Nanobody mutations against a Kribbella DUF2188 domain-containing protein

The target is a DUF2188 domain-containing protein from Kribbella.

Target sequence: MDDVETYYDDGEWKCRWVNGREPFASGTDMSRLIAQGATVAHWYAVDHIIRDADGAIIERNSYRNAGDCSEPLLDSHRKSATPRRASA

Starting nanobody, numbered sequentially: EVQLQASGGGLVQAGGSLRLSCAASGSISYGPYFAWYRQSPGKERELVAKSALNFTHYADSVKGRFTISNDAAKNTVDLQMNSLKPEDTAVYYCNAYIFRTRGYSVTKYNVWGQGTQVTVSS

The two are predicted to dock like this:
Amino acid sequence: MDDVETYYDDGEWKCRWVNGREPFASGTDMSRLIAQGATVAHWYAVDHIIRDADGAIIERNSYRNAGDCSEPLLDSHRKSATPRRASA
Amino acid sequence: EVQLQASGGGLVQAGGSLRLSCAASGSISYGPYFAWYRQSPGKERELVAKSALNFTHYADSVKGRFTISNDAAKNTVDLQMNSLKPEDTAVYYCNAYIFRTRGYSVTKYNVWGQGTQVTVSS
């Protein structure tokens, strides 16, 4: 399963599978497209790559180990502890 | 912060129906992921149904009998349970993954509601 990326192209923010030809979502609201990409990446348990308007990768969030199943009563106040990469 | 409130559990005869509802309080920016899990005594918790965007998925044991639906305007997710069986007896939990963005950064919140008991008598 390919990773998901959110990127800027042709005046819009878009989401696609990294090796895909066509975006599966597009729009003018950056925050919405980033959240939508994260949602799809979480659903399929893959990485979410975020590119800035110049095409550089500036964020990568992994959902590969998150899965759909979590223990009841997990610490819901704990923010994601995903390791930060230097490119952030 | 986001809190989840599940309701709708109770006692029902086999073959009956129940509708569970899970309301999210607090700010949710964009289409969250919702799921229903259940846990019977002595068993591991299991996924029942999940929904995000246009995606849905059901455990094989409930396909055709249960329907998950959400209402983004009300920030709720429901589980309509039809043709209930004694094997469906469990504590049902709703779960949400909430993605908040700030610039390019994404923060993920994994939130669980309190369980609601469903009991199906034969």
């Amino acid at each position: 399963m390919d990773d998901v990326e959110t990127y800027y192209d042709d005046g819009e923010w878009k989401c696609r599978w990294v090796n895909g030809r066509e975006p599966f979502a597009s729009g003018t609201d950056m925050s919405r497209l980033i959240a939508q990409g994260a949602t799809v990446a979480h659903w399929y348990a893959v990485d979410h790559i975020i590119r800035d308007a110049d095409g550089a990768i500036i964020e990568r969030n992994s959902y590969r180990n998150a899965g759909d199943c979590s223990e009841p009563l997990l610490d819901s106040h704990r923010k994601s502890a995903t390791p930060r990469r230097a490119s952030a | 912060e986001v809190q989840l409130q599940a309701s709708g559990g109770g006692l029902v005869q086999a073959g009956g129906s129940l509708r569970l509802s899970c309301a999210a309080s607090g700010s949710i920016s964009y289409g969250p992921y919702f799921a229903w899990y259940r846990q019977s005594p002595g068993k591991e918790r299991e996924l029942v149904a999940k929904s995000a965007l246009n995606f849905t998925h059901y455990a094989d044991s409930v396909k055709g009998r249960f329907t998950i639906s959400n209402d983004a305007a009300k920030n709720t997710v429901d589980l309509q349970m039809n043709s209930l069986k004694p094997e469906d007896t469990a504590v049902y939990y709703c779960n949400a993954y909430i993605f908040r963005t700030r610039g390019y950064s994404v923060t993920k919140y994994n939130v669980w509601g309190q369980g609601t008991q469903v009991t199906v008598s034969s």

All structures and binding effects here are computed predictions, not lab measurements.

Start with Y104N/Y109T, both in CDR3. The binder's Tyr104 lies against target Trp13, Met30, Ile50, Asp52 and Ile58, while its Tyr109 only grazes target Ser76. This mutant is thought to leave the binder far less able to bind. No reliable pose emerges. A small polar asparagine probably cannot cover that mostly greasy patch, though the mutations are not separated. The starting design remains the template.

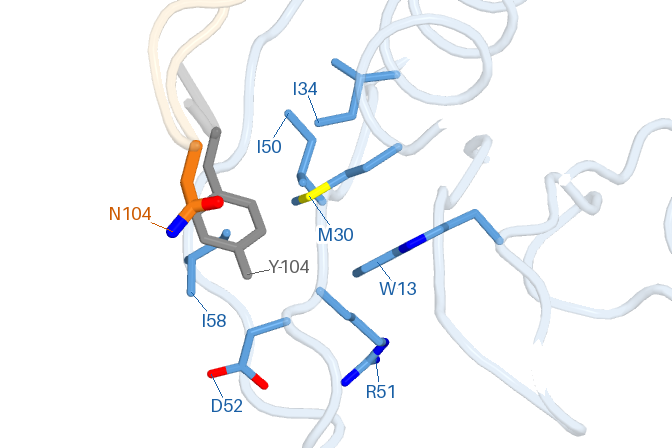
Y104N near target Trp13, Met30, Ile50 and Ile58, with the old side chain gray, the new one orange and target residues blue. These views use one predicted model apiece and draw its polar contacts as dashes; the text counts only contacts that most of the models share.

F55W changes a CDR2 phenylalanine resting on target Trp43 and Tyr44. Predicted affinity is lower than the template's. Tryptophan keeps both contacts and adds target Val40, so the contacts don't explain the loss; the ring may simply be too bulky.

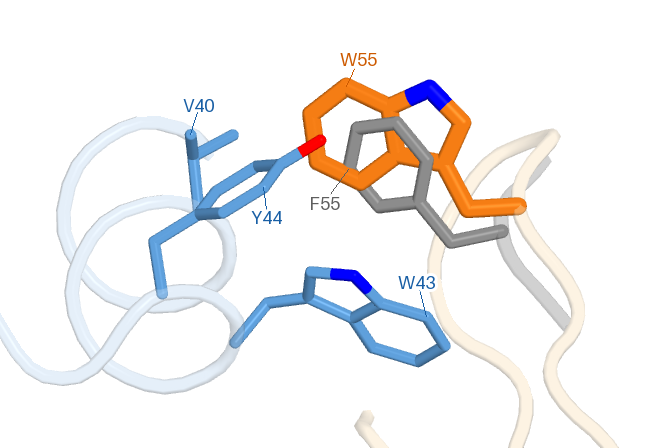
F55W with target Val40, Trp43 and Tyr44.

S51D/T56N alters two CDR2 residues that just brush target Trp43. If the binder takes on these mutations, engagement will likely be impaired. Both positions stay peripheral, but the pose moves: binder Tyr97 picks up target Cys69, and binder Thr101 loses target Ala35. The cost may be indirect, through loop shape.

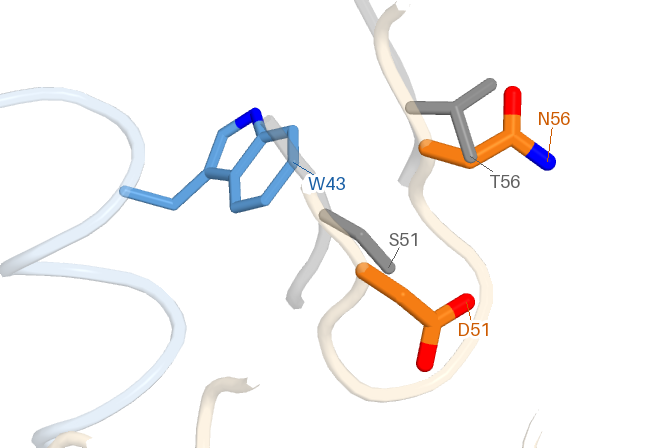
S51D/T56N with target Trp43.

In Y30V/N110L, CDR1's Tyr30 starts out hydrogen-bonded to target Asp29 and touching Ser31, Arg32 and Ala35, while CDR3's Asn110 skims target Leu74. The pair is expected to leave the binder less able to bind. Valine keeps only Arg32 and Ala35, and leucine hardly reaches target Glu71. The lost hydrogen bond and packing could account for it.

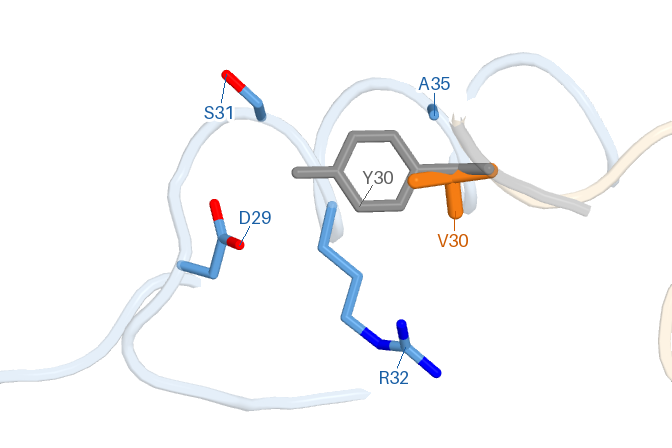
Y30V with target Asp29, Ser31, Arg32 and Ala35.

L53D replaces a CDR2 leucine that sits on target Gln36 and Thr39. Modelled affinity falls below the template's. Aspartate hydrogen-bonds to Gln36 but gives up the packing, and one polar bond apparently cannot repay that plus the cost of partly burying a charge.

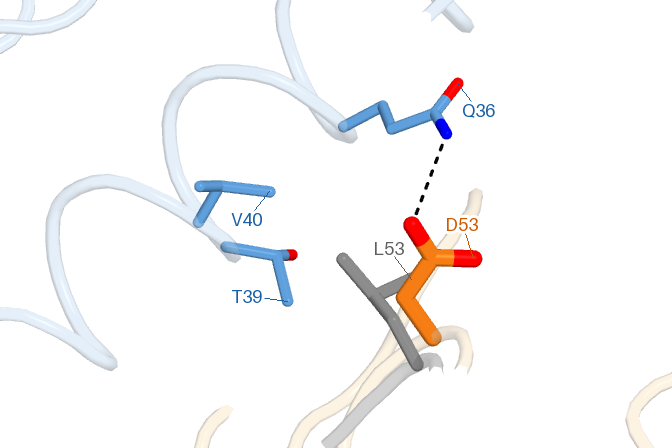
L53D with target Gln36, Thr39 and Val40.

L53F/Y109F changes that same leucine on target Gln36 and Thr39, plus the tyrosine grazing target Ser76. With both in place, engagement is predicted to suffer. Binder Phe53 adds target Val40, Phe109 makes no stable contact, and Thr101 slips off target Ala35. Neither mutation can be singled out.

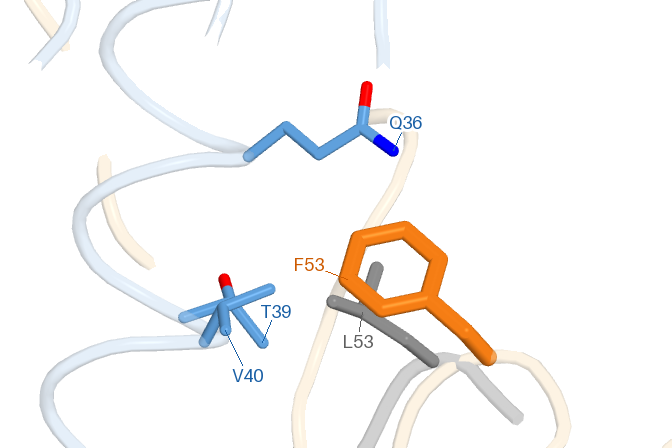
L53F with target Gln36, Thr39 and Val40.

T101V swaps a CDR3 threonine that hydrogen-bonds to target Ser31 and nestles against Ser31, Ile34 and Ala35. The mutant is thought to make the binder better able to bind, and it becomes the template. The pose adjusts, and valine keeps all three packing partners without the hydrogen bond. It has threonine's shape with a methyl replacing the hydroxyl, which probably suits this largely nonpolar stretch of helix.

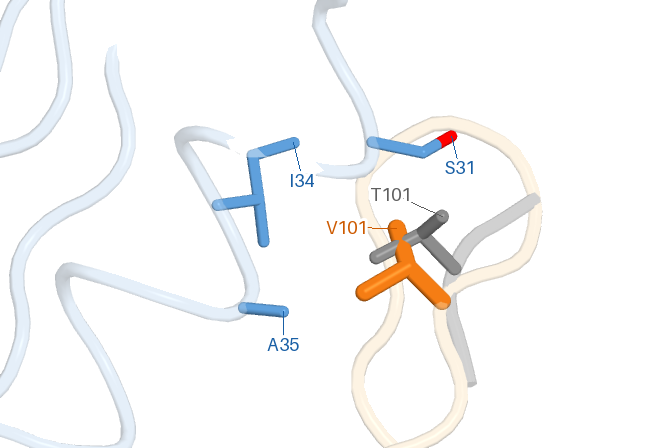
T101V with target Ser31, Ile34 and Ala35.

L53F/F55L trades two CDR2 side chains: the leucine on target Gln36 and Thr39, and the phenylalanine now touching target Val40, Trp43 and Tyr44. Computed affinity is similar to the template's, so the template stays. Position 53 keeps its partners and Leu55 holds only Trp43. As the pose moves, binder Tyr33 gains target Thr39 and binder Lys108 loses target Tyr63, so gains and losses may cancel.

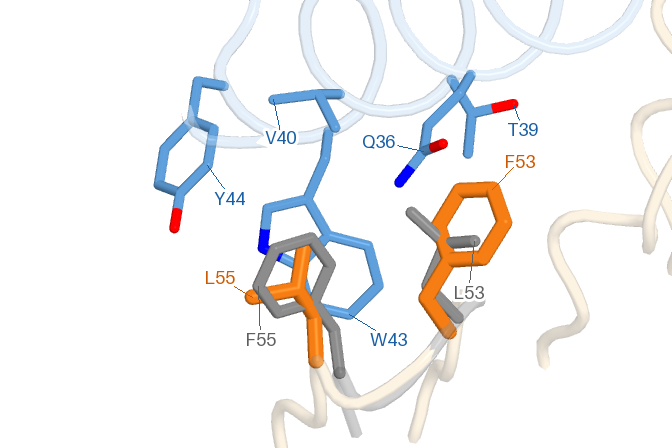
L53F/F55L with target Gln36, Thr39, Val40, Trp43 and Tyr44.

Y33I/F55L changes CDR1's Tyr33, which lies on target His42 and Trp43, along with the phenylalanine on target Val40, Trp43 and Tyr44. If the binder adopts both, engagement will likely be enhanced, and this is the new template. Ile33 keeps its partners and adds target Thr39, while Leu55 again holds only Trp43. In the altered pose, binder Tyr30 exchanges target Ser31 and Ala35 for Gln36. Smaller hydrophobic side chains may seat better around Trp43, but the credit belongs to the pair.

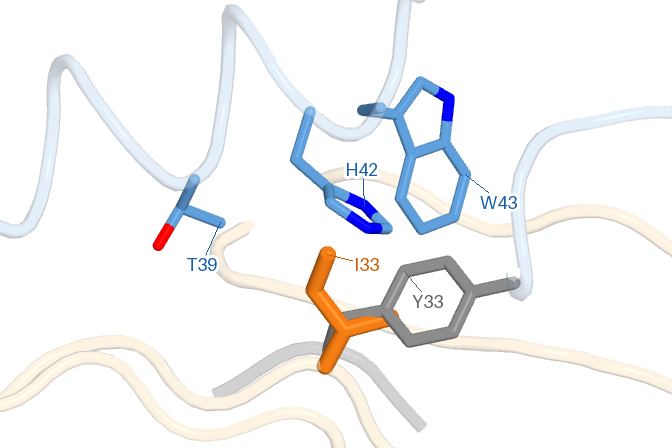
Y33I with target Thr39, His42 and Trp43.

K50W/V101H replaces CDR2's Lys50, which leans on target Trp43, and the valine on target Ser31, Ile34 and Ala35. This mutant is predicted to leave the binder much less able to bind. No dependable pose is found. Histidine may be too large and polar for the valine's spot, and tryptophan may crowd Trp43; either could be responsible.

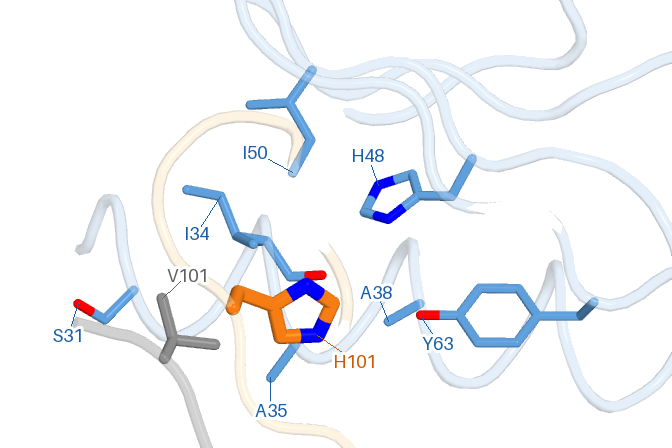
V101H laid onto the earlier design's pose, with target Ser31, Ile34, Ala35 and Ala38.

L53F/Y97R changes the leucine on target Gln36 and Thr39 together with CDR3's Tyr97, which touches target His42. Predicted affinity is higher, and both mutations enter the template. Phe53 keeps the leucine's partners. Arg97 retains His42, reaches target Asp68 and hydrogen-bonds to the backbone of Gly67 and Asp68. A long, positive hydrogen-bond donor suits that acidic loop, making arginine the likelier contributor, though it is not tested alone.

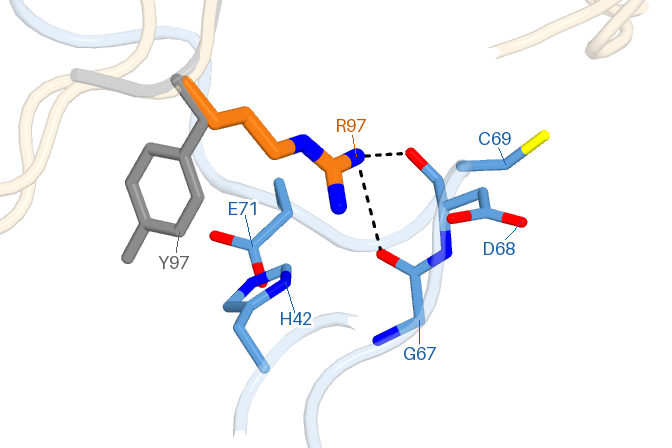
Y97R with target His42, Gly67 and Asp68, the old binder laid onto the new pose.

In Y30Q/Y104K, binder Tyr30 by now touches only target Arg32, while Tyr104 covers target Met30, Ile50, Asp52 and Ile58. With these mutations, engagement will likely be severely impaired. Gln30 keeps Arg32. Lys104 contacts target Trp13, Met30, Ile34 and Ile58 but loses Ile50 and Asp52. Putting a charge among hydrophobic residues is the probable cost, and a new backbone hydrogen bond from binder Val106 to target Glu59 does not make up for it.

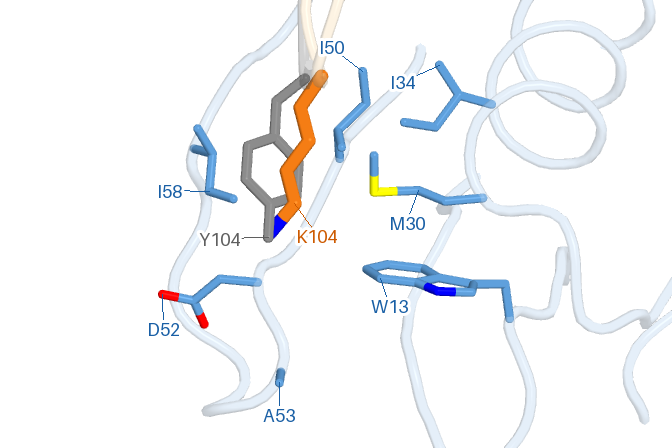
Y104K with target Trp13, Met30, Ile34, Ile50, Asp52 and Ile58.

G31N/Y104V changes CDR1's Gly31, whose backbone hydrogen-bonds to target Thr39, and the same tyrosine on target Met30, Ile50, Asp52 and Ile58. The mutant is thought to weaken binding. Asn31 keeps the backbone bond, and Val104 touches target Ile34, Ile50 and Ile58 but loses Met30 and Asp52. Valine is suitably greasy but probably too small, though losing glycine's flexibility could also matter.

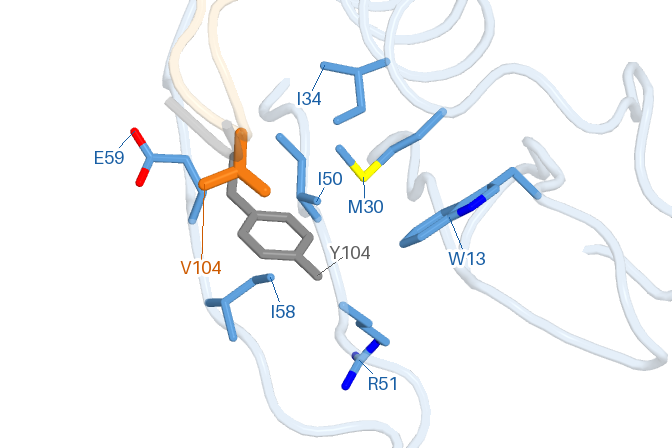
Y104V with target Met30, Ile34, Ile50 and Ile58.

Y30D/R97Y replaces the tyrosine on target Arg32 and the arginine engaging target His42, Gly67 and Asp68. Modelled affinity is lower than the template's. Asp30 touches target Ala35 instead, Tyr97 keeps only His42, and binder Leu47 also loses Asp68. Letting go of that loop is a plausible cause.

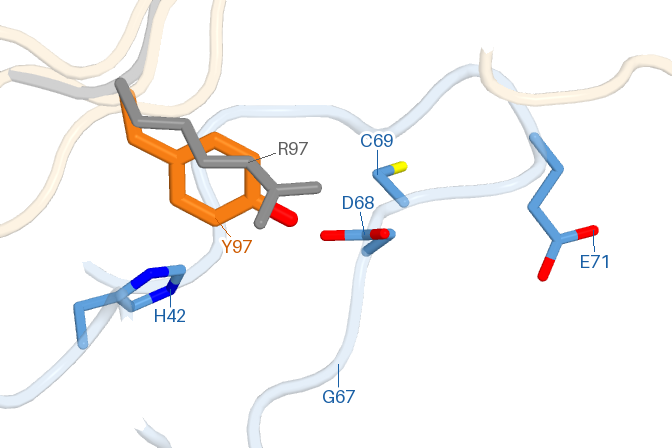
R97Y with target His42, Gly67 and Asp68.

Y30D/K108S again changes the tyrosine on target Arg32, this time with CDR3's Lys108, which touches target His42. If the binder takes on this pair, engagement will likely be preserved; the template stays. The pose moves, Asp30 remains on Arg32, and Ser108 has no lasting contact. Since Y30D is tolerated here, the previous loss points to removing Arg97.

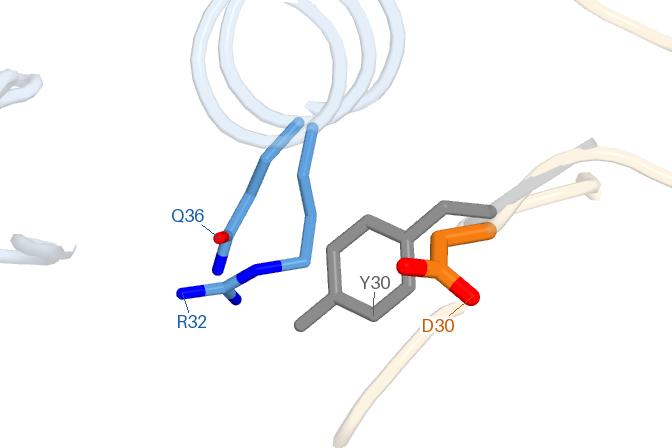
Y30D with target Arg32 and Gln36.

S51G/Y109D alters a CDR2 serine brushing target Trp43 and a CDR3 tyrosine that now has no stable contact. The binder is thought to be just as able to bind, and the template is unchanged. Both positions remain marginal, which probably explains the tolerance, although binder Leu47 loses target Asp68.

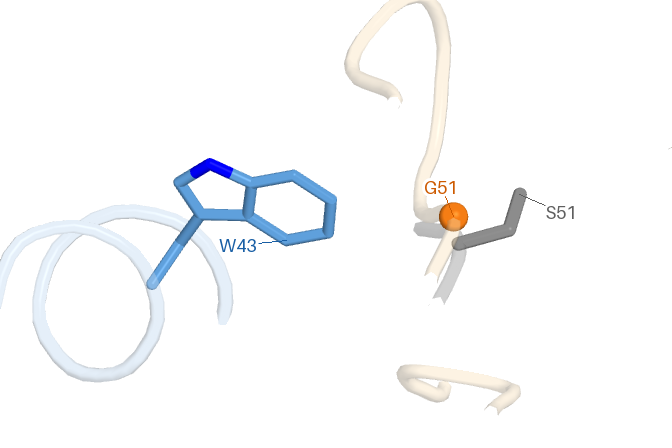
S51G with target Trp43.

L55M replaces the CDR2 leucine, currently on target Trp43 and Tyr44. Computed affinity is similar, so leucine stays. Methionine adds target Val40, but the pose moves and binder Leu47 leaves target Asp68. Either medium-sized hydrophobic side chain seems to serve.

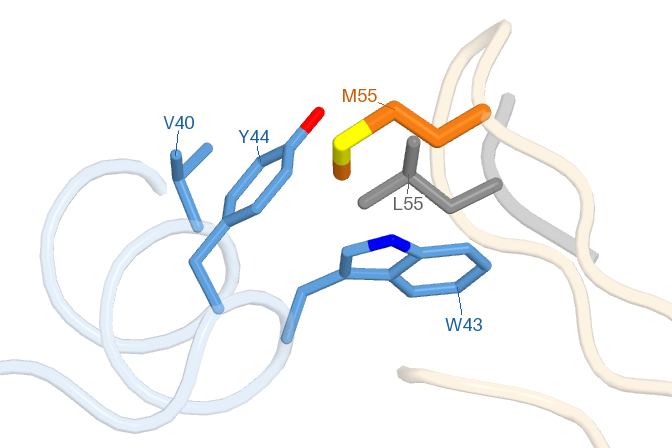
L55M with target Val40, Trp43 and Tyr44.

T56V changes a CDR2 threonine at the fringe of target Trp43. Engagement is expected to hold steady, and the mutation is not kept. Valine hardly reaches Trp43 either, so the extra methyl probably has little to pack against.

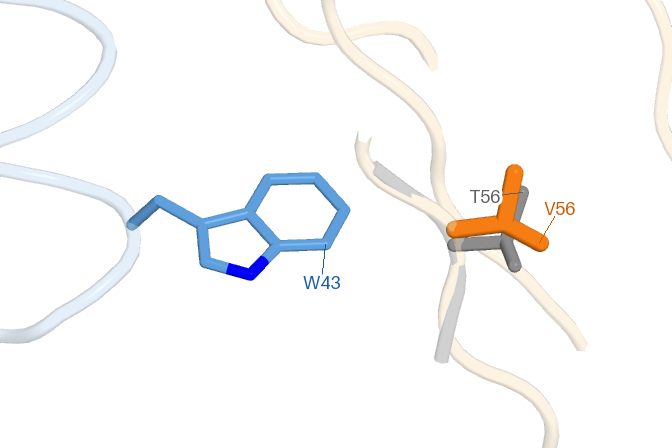
T56V with target Trp43.

The best design overall carries Y33I/L53F/F55L/Y97R/T101V. It is predicted to bind far better than the start, with a confidently modelled interface.

Final sequence: EVQLQASGGGLVQAGGSLRLSCAASGSISYGPIFAWYRQSPGKERELVAKSAFNLTHYADSVKGRFTISNDAAKNTVDLQMNSLKPEDTAVYYCNARIFRVRGYSVTKYNVWGQGTQVTVSS

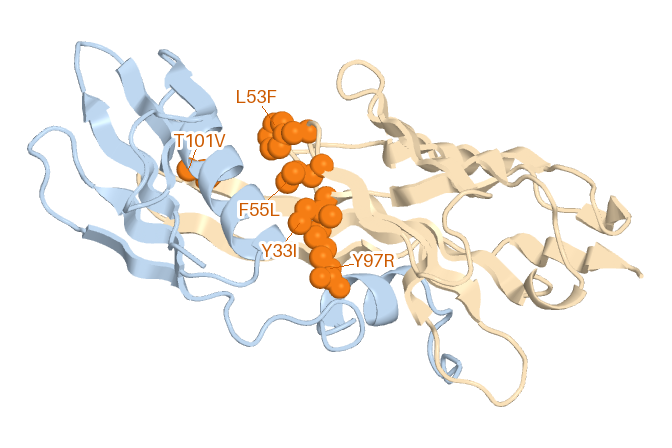
The final complex, with the target pale blue, the binder pale orange and side chains that differ from the start as orange spheres.

The predictions favor a binder that covers the target helix from Ser31 to Tyr44 with mostly nonpolar side chains. That means a small branched valine at binder position 101 against target Ile34 and Ala35, leucine or phenylalanine at 53 on target Gln36 and Thr39, and medium hydrophobic residues at 33 and 55 around target Trp43. Binder Phe99, never mutated, lies between them on target Ala38, Thr39, His42 and Tyr63.

Beyond the helix, they favor a large aromatic tyrosine at binder position 104 on target Met30, Ile50 and Ile58, and arginine at 97 bonding to the target's Gly67 and Asp68 backbone. Binder Lys50 also forms a salt bridge with Asp68 in the final model. Binder positions 30, 51, 56, 108 and 109 accept some substitutions on the final template without a predicted gain.

The things to avoid are aspartate at binder position 53, tryptophan at 55 and, on the evidence of paired mutations, small or charged residues at 104 and bulky rings at 50 and 101 together.